# Nanobody mutations at the surface of a BppU N-terminal domain

A binder for this site on the BppU N-terminal domain-containing protein from a Gammaproteobacteria bacterium faces a mixed chemical problem. Its strands interleave hydrophobic and charged side chains, and the neighbouring loops are rich in acids. Covering such a surface displaces water from polar and nonpolar groups alike.

Target sequence: MASCAEEIHVGDIGTVFRIALTDCDVAVDLTGATTLEIIFLKPDATSVTKTATLFGVATDGVIQYSTIADDLDTAGIWKMQAKITLPTGTWSSDVEKFRVYTNLV

Starting nanobody (VHH) sequence: QVQLQESGGGLVQAGGSLRLSCAASRSISSFISMNWYRQPPGMQRELVATILSSGRTNYADSVKGRFTISRDRARNTVYLQMNSLKPEDTGVYYCNARLSISLPSGGGEYWGQGTQVTVSS

In silico complex, binder last:
């Protein structure tokens, strides 16, 4: 019996990345945020910033991004980090890592 | 690849209490959220309670003040403490978990098989 394929591959479309933002283990209230962004650092050291949307309600402090064509273009270890702008200032999350796998031909 | 196993359901008289458990086969720290749903007889499944990775909780209006969702990271378990139970709370209760990264094929969301809760008057 085959298990489900749960790996991210180059060229995948519709992979959803979600990041919870916390300040001392308390969810950051995103009400009134002017920007919600996820920064992706590729294995080749280039970075791309994507506009994110809320996951759930703003008081939950979670943002997400769903990939489109050409987003996941490089195999290897990627990093991601949320960056938000609130009236009170700009906040960045901790960095998280994930792997993107090559395809056969 | 994640398995969720509910337990703690049963028959209880109105006004009574039950505590449901949901054990995960891997660290619950990898989930953006864990949830309890219920399906009353002949009705659609409905969200009852949520706990986010941040620890923030949310509840359906019908259970606020009576139900409490909590977690034990060391045991990879999420609980639903149900107090002041009513016959309307009768149904199958499902544990649900969502990973922070989900695949387009619907991967990254997992369901338990459910546990029956019956509240008699």
């Amino acid at each position: 019996m085959a298990s489900c394929a749960e790996e991210i591959h180059v060229g995948d479309i519709g992979t959803v990345f979600r990041i919870a933002l916390t300040d001392c283990d308390v969810a950051v209230d995103l009400t009134g945020a002017t920007t919600l962004e996820i920064i992706f650092l590729k294995p080749d050291a280039t970075s791309v910033t994507k506009t994110a949307t809320l996951f759930g309600v703003a008081t939950d402090g979670v943002i997400q991004y769903s990939t489109i064509a050409d987003d996941l273009d490089t195999a290897g270890i990627w990093k991601m980090q949320a960056k938000i702008t609130l009236p009170t200032g700009t906040w960045s999350s901790d960095v998280e890592k994930f792997r993107v796998y090559t395809n056969l031909v | 690849q994640v398995q969720l196993q509910e337990s703690g359901g049963g028959l209880v008289q109105a006004g009574g209490s039950l505590r449901l458990s949901c054990a995960a086969s891997r660290s619950i720290s990898s989930f953006i959220s864990m949830n309890w749903y219920r399906q009353p007889p002949g009705m659609q499944r409905e969200l009852v309670a949520t706990i986010l990775s941040s620890g923030r909780t949310n509840y359906a209006d019908s259970v606020k003040g009576r139900f409490t969702i909590s977690r034990d990271r060391a045991r990879n378990t999420v609980y639903l403490q149900m107090n002041s139970l009513k016959p309307e709370d009768t149904g199958v209760y499902y544990c649900n978990a969502r990973l922070s990264i989900s695949l387009p094929s619907g991967g990254g969301e997992y369901w338990g098989q459910g546990t029956q809760v019956t509240v008699s008057s």

All structures and binding effects described here come from calculation rather than experiment. Numbering is sequential along each chain and follows no antibody scheme. Mutations are always in the binder. Each candidate is built from, and compared with, the best design so far, called the reference.

## The CDR1 contact and the CDR3 backbone

The first candidate carries p.Ile32Tyr, in CDR1, where the isoleucine rests against target Arg18, Ala20 and Val62. With this mutation, the binder is predicted to bind much less readily. No reliable complex emerges, and the long phenolic side chain may not fit the space.

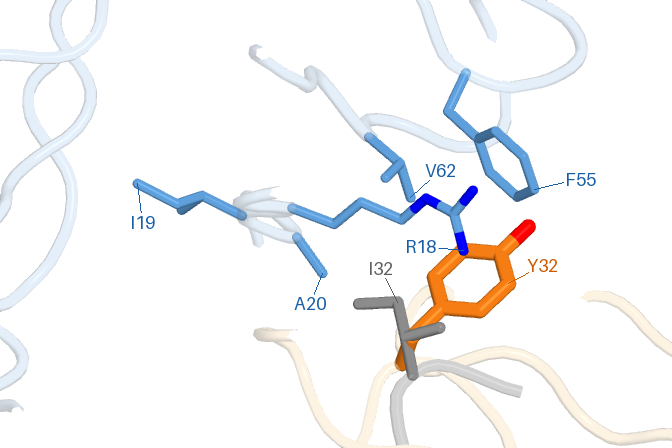
Mutation p.Ile32Tyr beside target Arg18, Ala20 and Val62, with the old side chain gray, the new one orange and target residues blue. In every panel, a dashed line is a polar contact in that particular model; the description keeps to bonds found in a majority of the models.

The p.Ile32Val/p.Ser100Gly candidate shortens the same side chain and alters CDR3, where Ser100 pairs backbone to backbone with target Arg18. Calculations indicate that the pair disfavors complex formation. The binding geometry is uncertain; lost nonpolar surface or a more flexible loop could be responsible.

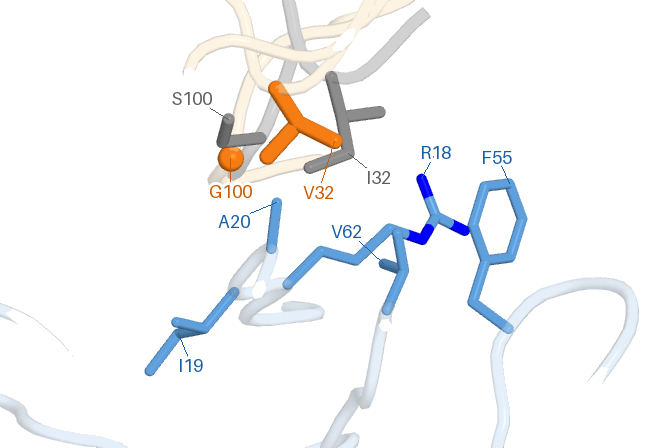
Mutations p.Ile32Val/p.Ser100Gly with target Arg18, Ala20 and Val62.

In p.Ile32Phe/p.Ser100Leu, both neighbours of target Arg18 become larger and hydrophobic. The expected effect is weaker binding. The model finds no convincing placement, and crowding, although plausible, cannot be assigned to either mutation.

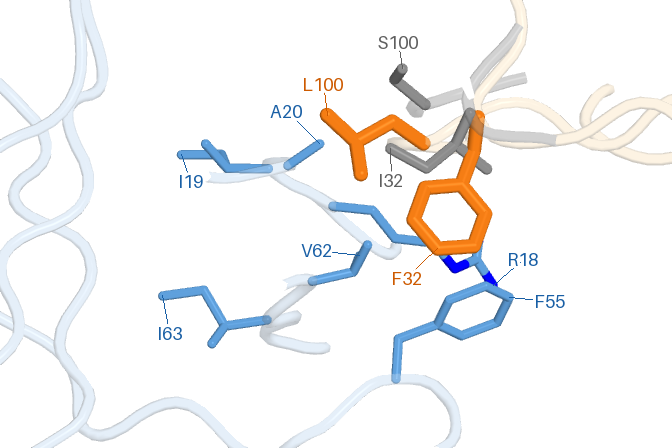
Mutations p.Ile32Phe/p.Ser100Leu, overlaid on the reference pose, with target Arg18, Ala20 and Val62.

Alone, p.Ile32Val removes a methylene group from the contact with target Arg18, Ala20 and Val62. Relative to the reference, the variant is predicted to bind more weakly. Its pose is unresolved, but the result suggests that isoleucine's full length matters.

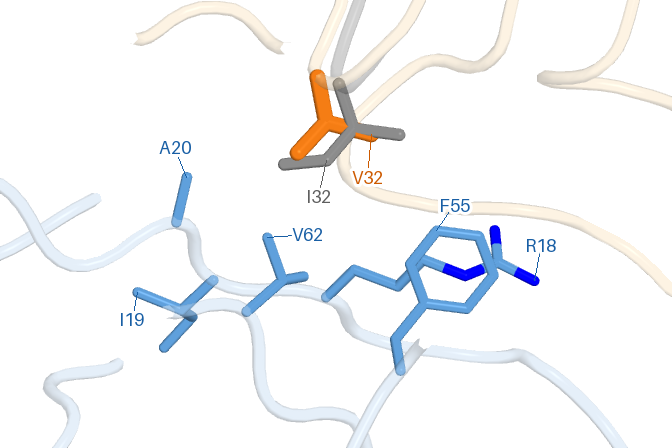
Mutation p.Ile32Val with target Arg18, Ala20 and Val62.

## CDR2 and the surroundings of target Arg18

Mutation p.Ser54Gly removes a CDR2 side chain that touches target Ala27. Against the target, this candidate performs worse than the reference in the calculations. No dependable pose is available to explain why, though glycine may loosen the loop.

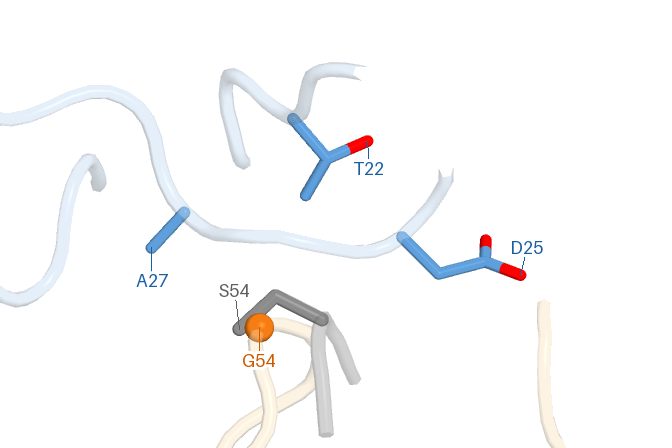
Mutation p.Ser54Gly near target Thr22, Asp25 and Ala27.

Next comes p.Arg56Ser/p.Ser100Lys. In CDR2, Arg56 lies along target Thr59 and Asp60, hydrogen bonding to the threonine's side chain and backbone and forming a salt bridge with the aspartate; Ser100 pairs with the target Arg18 backbone. The variant looks like neither a better nor a worse binder in the model, so the reference stays.

Ser56 gives up the arginine's contacts and bonds to the target Ala27 backbone. Lys100 keeps the backbone pairing and adds a salt bridge to target Glu96, while binder Gln1 pairs with target Cys4. Gains and losses may cancel.

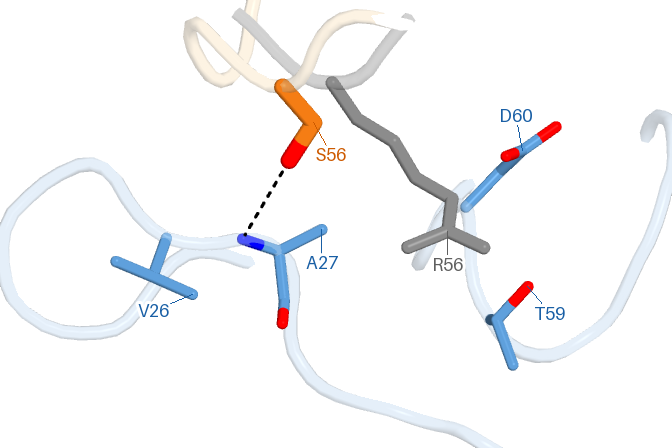
Mutation p.Arg56Ser with target Ala27, Thr59 and Asp60.

The p.Arg98Tyr/p.Ser102Pro candidate changes CDR3. Binder Arg98 sits near the like charge of target Arg18, and Ser102 hydrogen bonds to both Arg18 and the target Val16 backbone. So modified, the binder is expected to engage the target far less readily. No credible complex is obtained. Proline has neither a backbone NH nor a hydroxyl and could disrupt those bonds, but the tyrosine's effect is not separable.

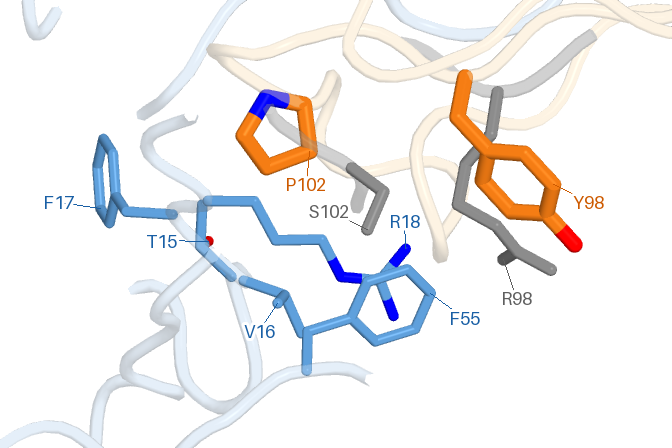
Mutations p.Arg98Tyr/p.Ser102Pro with target Val16, Phe17, Arg18 and Phe55.

Mutation p.Ile32Thr places a hydroxyl where isoleucine meets target Arg18, Ala20 and Val62. Calculations indicate that it disfavors association. The pose is again uncertain. Threonine shares isoleucine's β-branch, so branching alone appears insufficient.

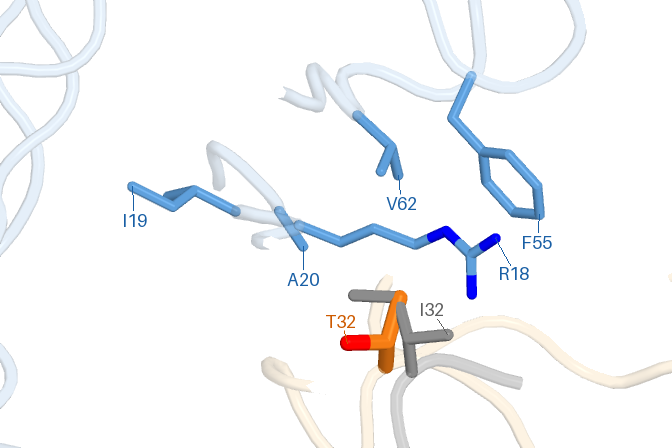
Mutation p.Ile32Thr with target Arg18, Ala20 and Val62.

Mutation p.Arg98Ile removes the positive charge next to target Arg18. The predicted effect is stronger binding, and this candidate becomes the reference. Binder Ile98 and Ile32 both now reach target Phe55, and Arg56 replaces Ser54 against target Ala27. Relief of repulsion and added hydrophobic contact probably both contribute.

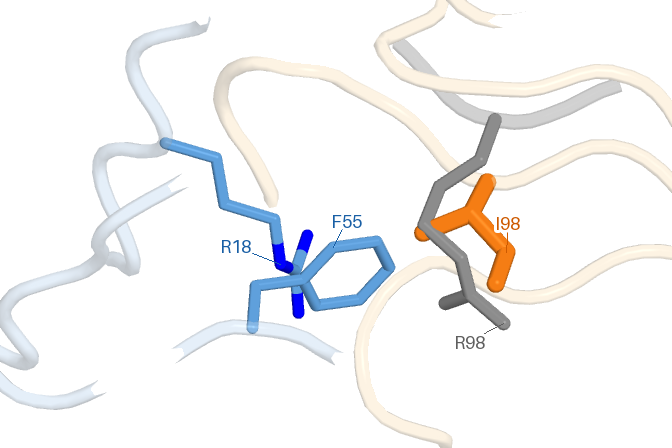
Mutation p.Arg98Ile with target Arg18 and Phe55.

## The CDR3 tip and its flanking contacts

Mutation p.Ile101Leu rearranges a side chain nestled among target Ile8, Phe17 and Phe98. Variant and reference are predicted to bind about equally, and isoleucine is retained. Leucine keeps Ile8 and Phe17 but loses target Phe98, while binder Ser102 settles against target Val16. This hydrophobic patch seems to accept either isomer.

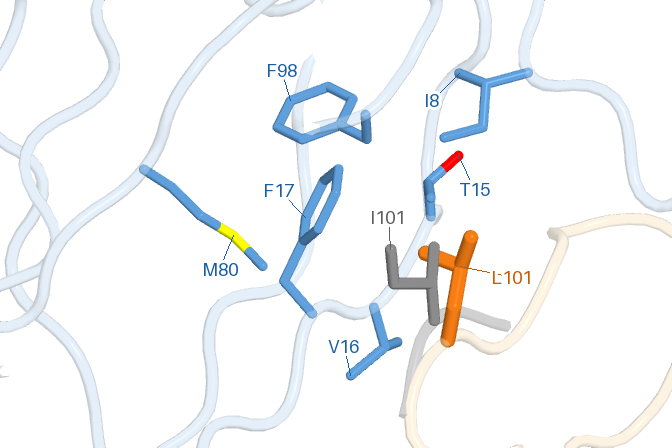
Mutation p.Ile101Leu with target Ile8, Phe17 and Phe98.

In p.Leu103Gln, an amide replaces a hydrocarbon side chain that leans on target Glu6. The candidate performs better than the reference in the model and is carried forward. Gln103 hydrogen bonds to target Asp12, Thr15 and the Glu7 backbone, and also lies against Thr15. It apparently satisfies polar groups that leucine cannot.

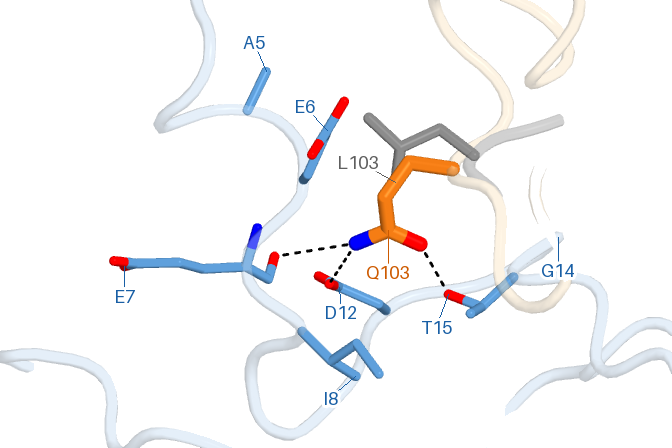
Mutation p.Leu103Gln with target Glu6, Glu7, Asp12 and Thr15.

Mutation p.Arg56Thr shortens the CDR2 residue that touches target Ala27, hydrogen bonds to Thr59 and forms a salt bridge with Asp60. The variant looks like a worse binder in the calculations. Threonine retains only the Ala27 contact, presumably lacking the necessary reach and charge. This supports the idea that other gains offset the loss of arginine in p.Arg56Ser/p.Ser100Lys.

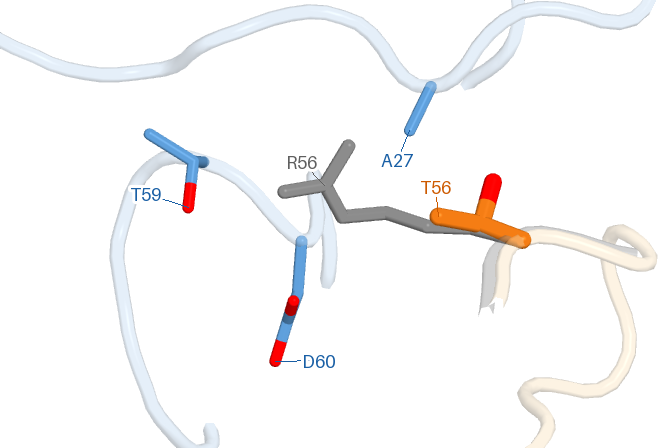
Mutation p.Arg56Thr with target Ala27, Thr59 and Asp60.

The p.Ser54Asp/p.Pro104Leu candidate alters Ser54, which now only grazes target Ala20, Thr22, Asp25 and Ala27, and Pro104, which rests on target Gly14. With both mutations, the binder is predicted to bind much less readily. No trustworthy pose results. Repulsion from target Asp25 and loss of proline's restraint on CDR3 are both possible causes.

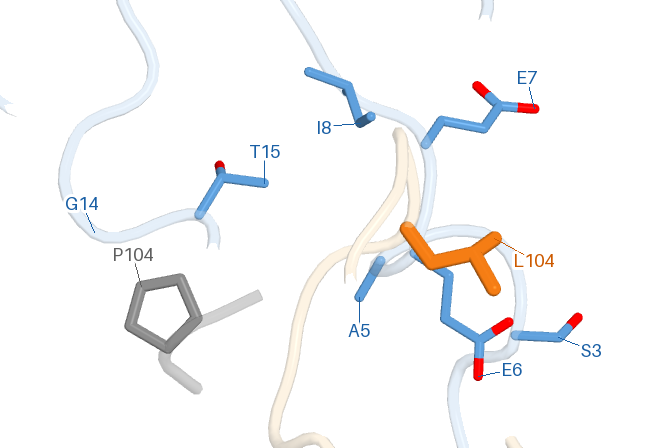
Mutation p.Pro104Leu, overlaid on the reference pose, with target Gly14 and Thr15.

In p.Ser100Lys/p.Ser105Pro, the serines being replaced respectively pair with the target Arg18 backbone and brush target Ala5. Calculations indicate that the combination favors complex formation, and it becomes the reference.

Lys100 preserves the pairing and again forms a salt bridge with target Glu96. Pro105 makes no persistent contact but may stiffen the loop. Binder Ile98 now also touches target Arg18, and the Gly107 backbone hydrogen bonds to it. Neither mutation is tested alone, so the credit belongs to the pair.

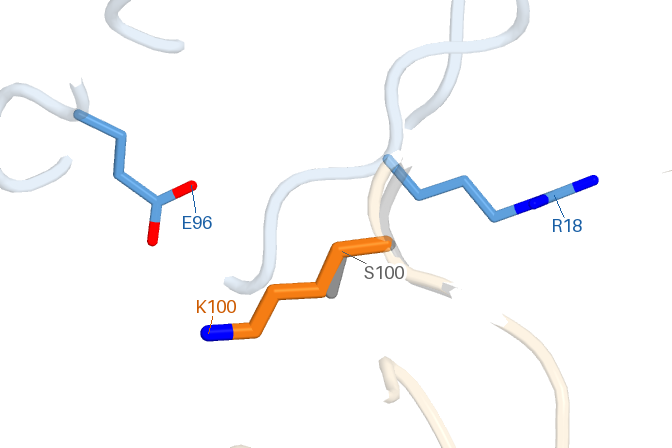
Mutation p.Ser100Lys with target Arg18 and Glu96.

## The hydrophobic patch and the polar rim

The p.Ile32Trp/p.Gln103Trp candidate introduces indole rings at separate sites. Ile32 by now contacts target Arg18, Ile19, Ala20, Phe55 and Val62, while Gln103 fits among target Glu6, Ile8 and Thr15 with its hydrogen bonds intact. The computed effect is much weaker binding. The complex cannot be modelled with confidence, and either ring could be too bulky.

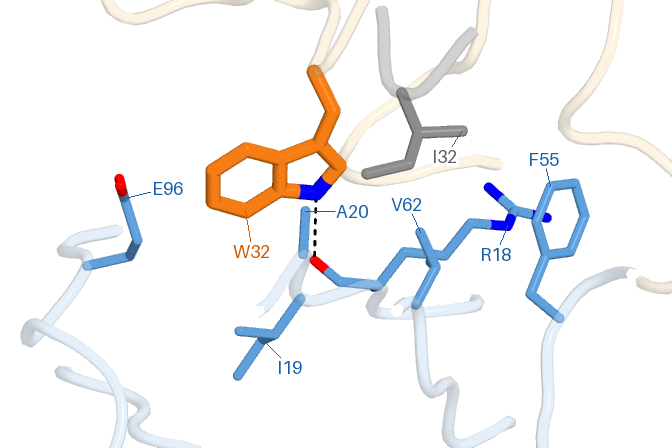
Mutation p.Ile32Trp with target Arg18, Ile19, Ala20, Phe55 and Val62.

In p.Leu52Trp/p.Tyr110Asn, the original CDR2 leucine touches target Asp60, and the CDR3 tyrosine hydrogen bonds to target Glu6. Compared with the reference, the variant is expected to bind more weakly. Trp52 reaches target Val62 as well as Asp60, and binder Ser54 meets target Thr22, but Asn110 has no stable partner. Binder Ile32 loses target Phe55, and Arg56 loses contacts with Thr59. The added bulk may displace neighbours, although the missing tyrosine bond could also matter.

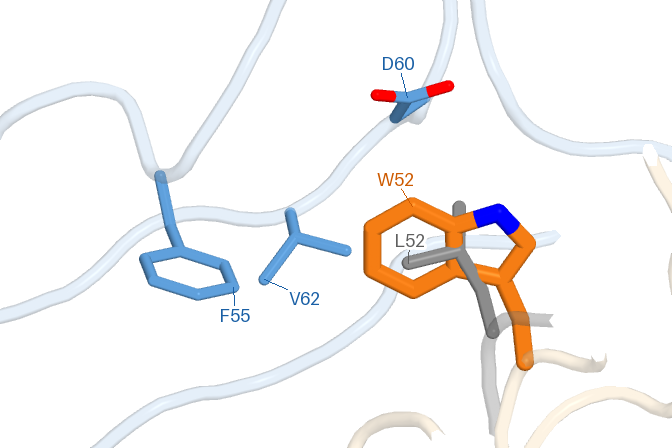
Mutation p.Leu52Trp with target Phe55, Asp60 and Val62.

Mutation p.Gln103Arg puts a positive charge in place of the amide bonded to target Asp12, Thr15 and the Glu7 backbone. The candidate performs worse than the reference in the model. Arginine forms a salt bridge with Asp12 and bonds to the target Ala5 and Glu7 backbones, but abandons Thr15 and Ile8. Glutamine's fit seems to outweigh charge complementarity here.

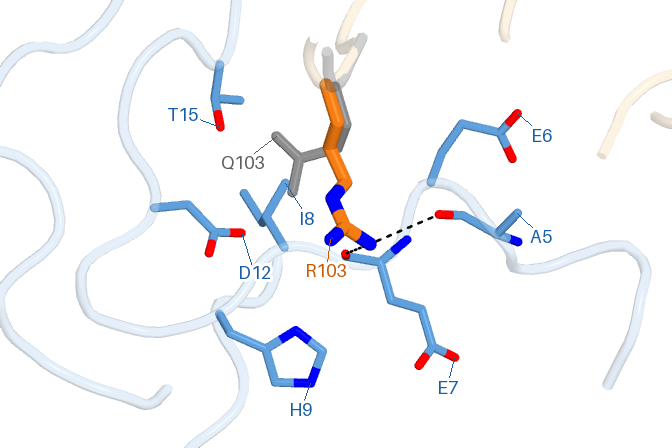
Mutation p.Gln103Arg with target Ala5, Glu7, Ile8, Asp12 and Thr15.

The p.Ile32Val/p.Ser53Arg candidate trims the CDR1 side chain spanning target Arg18, Ile19, Ala20, Phe55 and Val62, and enlarges a CDR2 serine that skims target Ala20. It looks like a far worse binder in the calculations.

Val32 keeps only Arg18 and Val62. Arg53 forms a salt bridge with target Glu96 and binder Ser54 meets target Thr22, but binder Arg26 loses its salt bridge to target Glu6, and Arg56 loses contacts with Thr59. Valine is already unfavorable alone, and the new arginine may add to the damage by shifting the interface.

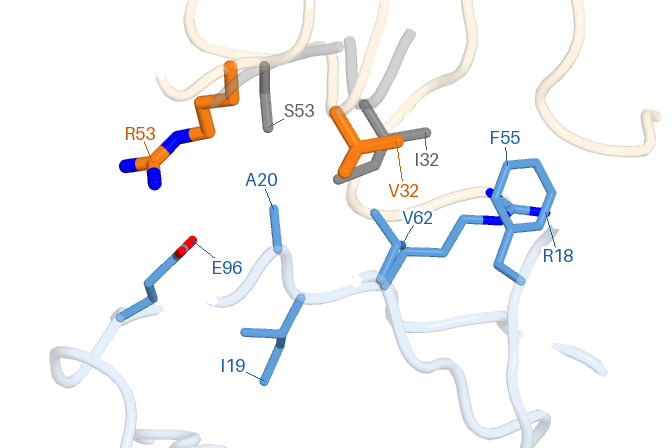
Mutations p.Ile32Val/p.Ser53Arg with target Arg18, Ala20, Phe55, Val62 and Glu96.

## What the predictions favor

The best design overall carries p.Arg98Ile/p.Ser100Lys/p.Leu103Gln/p.Ser105Pro. It is predicted to bind far better than the starting nanobody, with a confidently modelled interface.

Final sequence: QVQLQESGGGLVQAGGSLRLSCAASRSISSFISMNWYRQPPGMQRELVATILSSGRTNYADSVKGRFTISRDRARNTVYLQMNSLKPEDTGVYYCNAILKISQPPGGGEYWGQGTQVTVSS

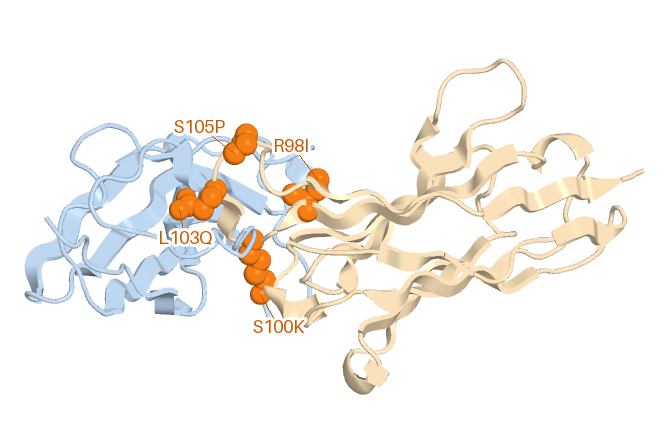
The final complex, with the target pale blue, the binder pale orange and side chains that differ from the start as orange spheres.

The predictions favor a binder whose CDR3 backbone pairs with target Val16 and Arg18 through positions 102 and 100, flanked by well-fitted aliphatic side chains. Isoleucine suits binder positions 32 and 98, around target Arg18 and Phe55, and isoleucine or leucine suits position 101, against target Phe17.

At the polar edges, the models favor binder Gln103 for target Asp12, Thr15 and the Glu7 backbone, and Arg56 for target Thr59 and Asp60. Lys100, reaching target Glu96, is supported in combination with Pro105.

The calculations argue against smaller, polar or aromatic replacements for binder Ile32, positive charge at position 98, and glycine at position 54. Binder Ser102, Pro104, Leu52 and Tyr110 are best retained, although they are changed only in unfavorable pairs. A new salt bridge does not appear worthwhile when it costs existing packing and hydrogen bonds.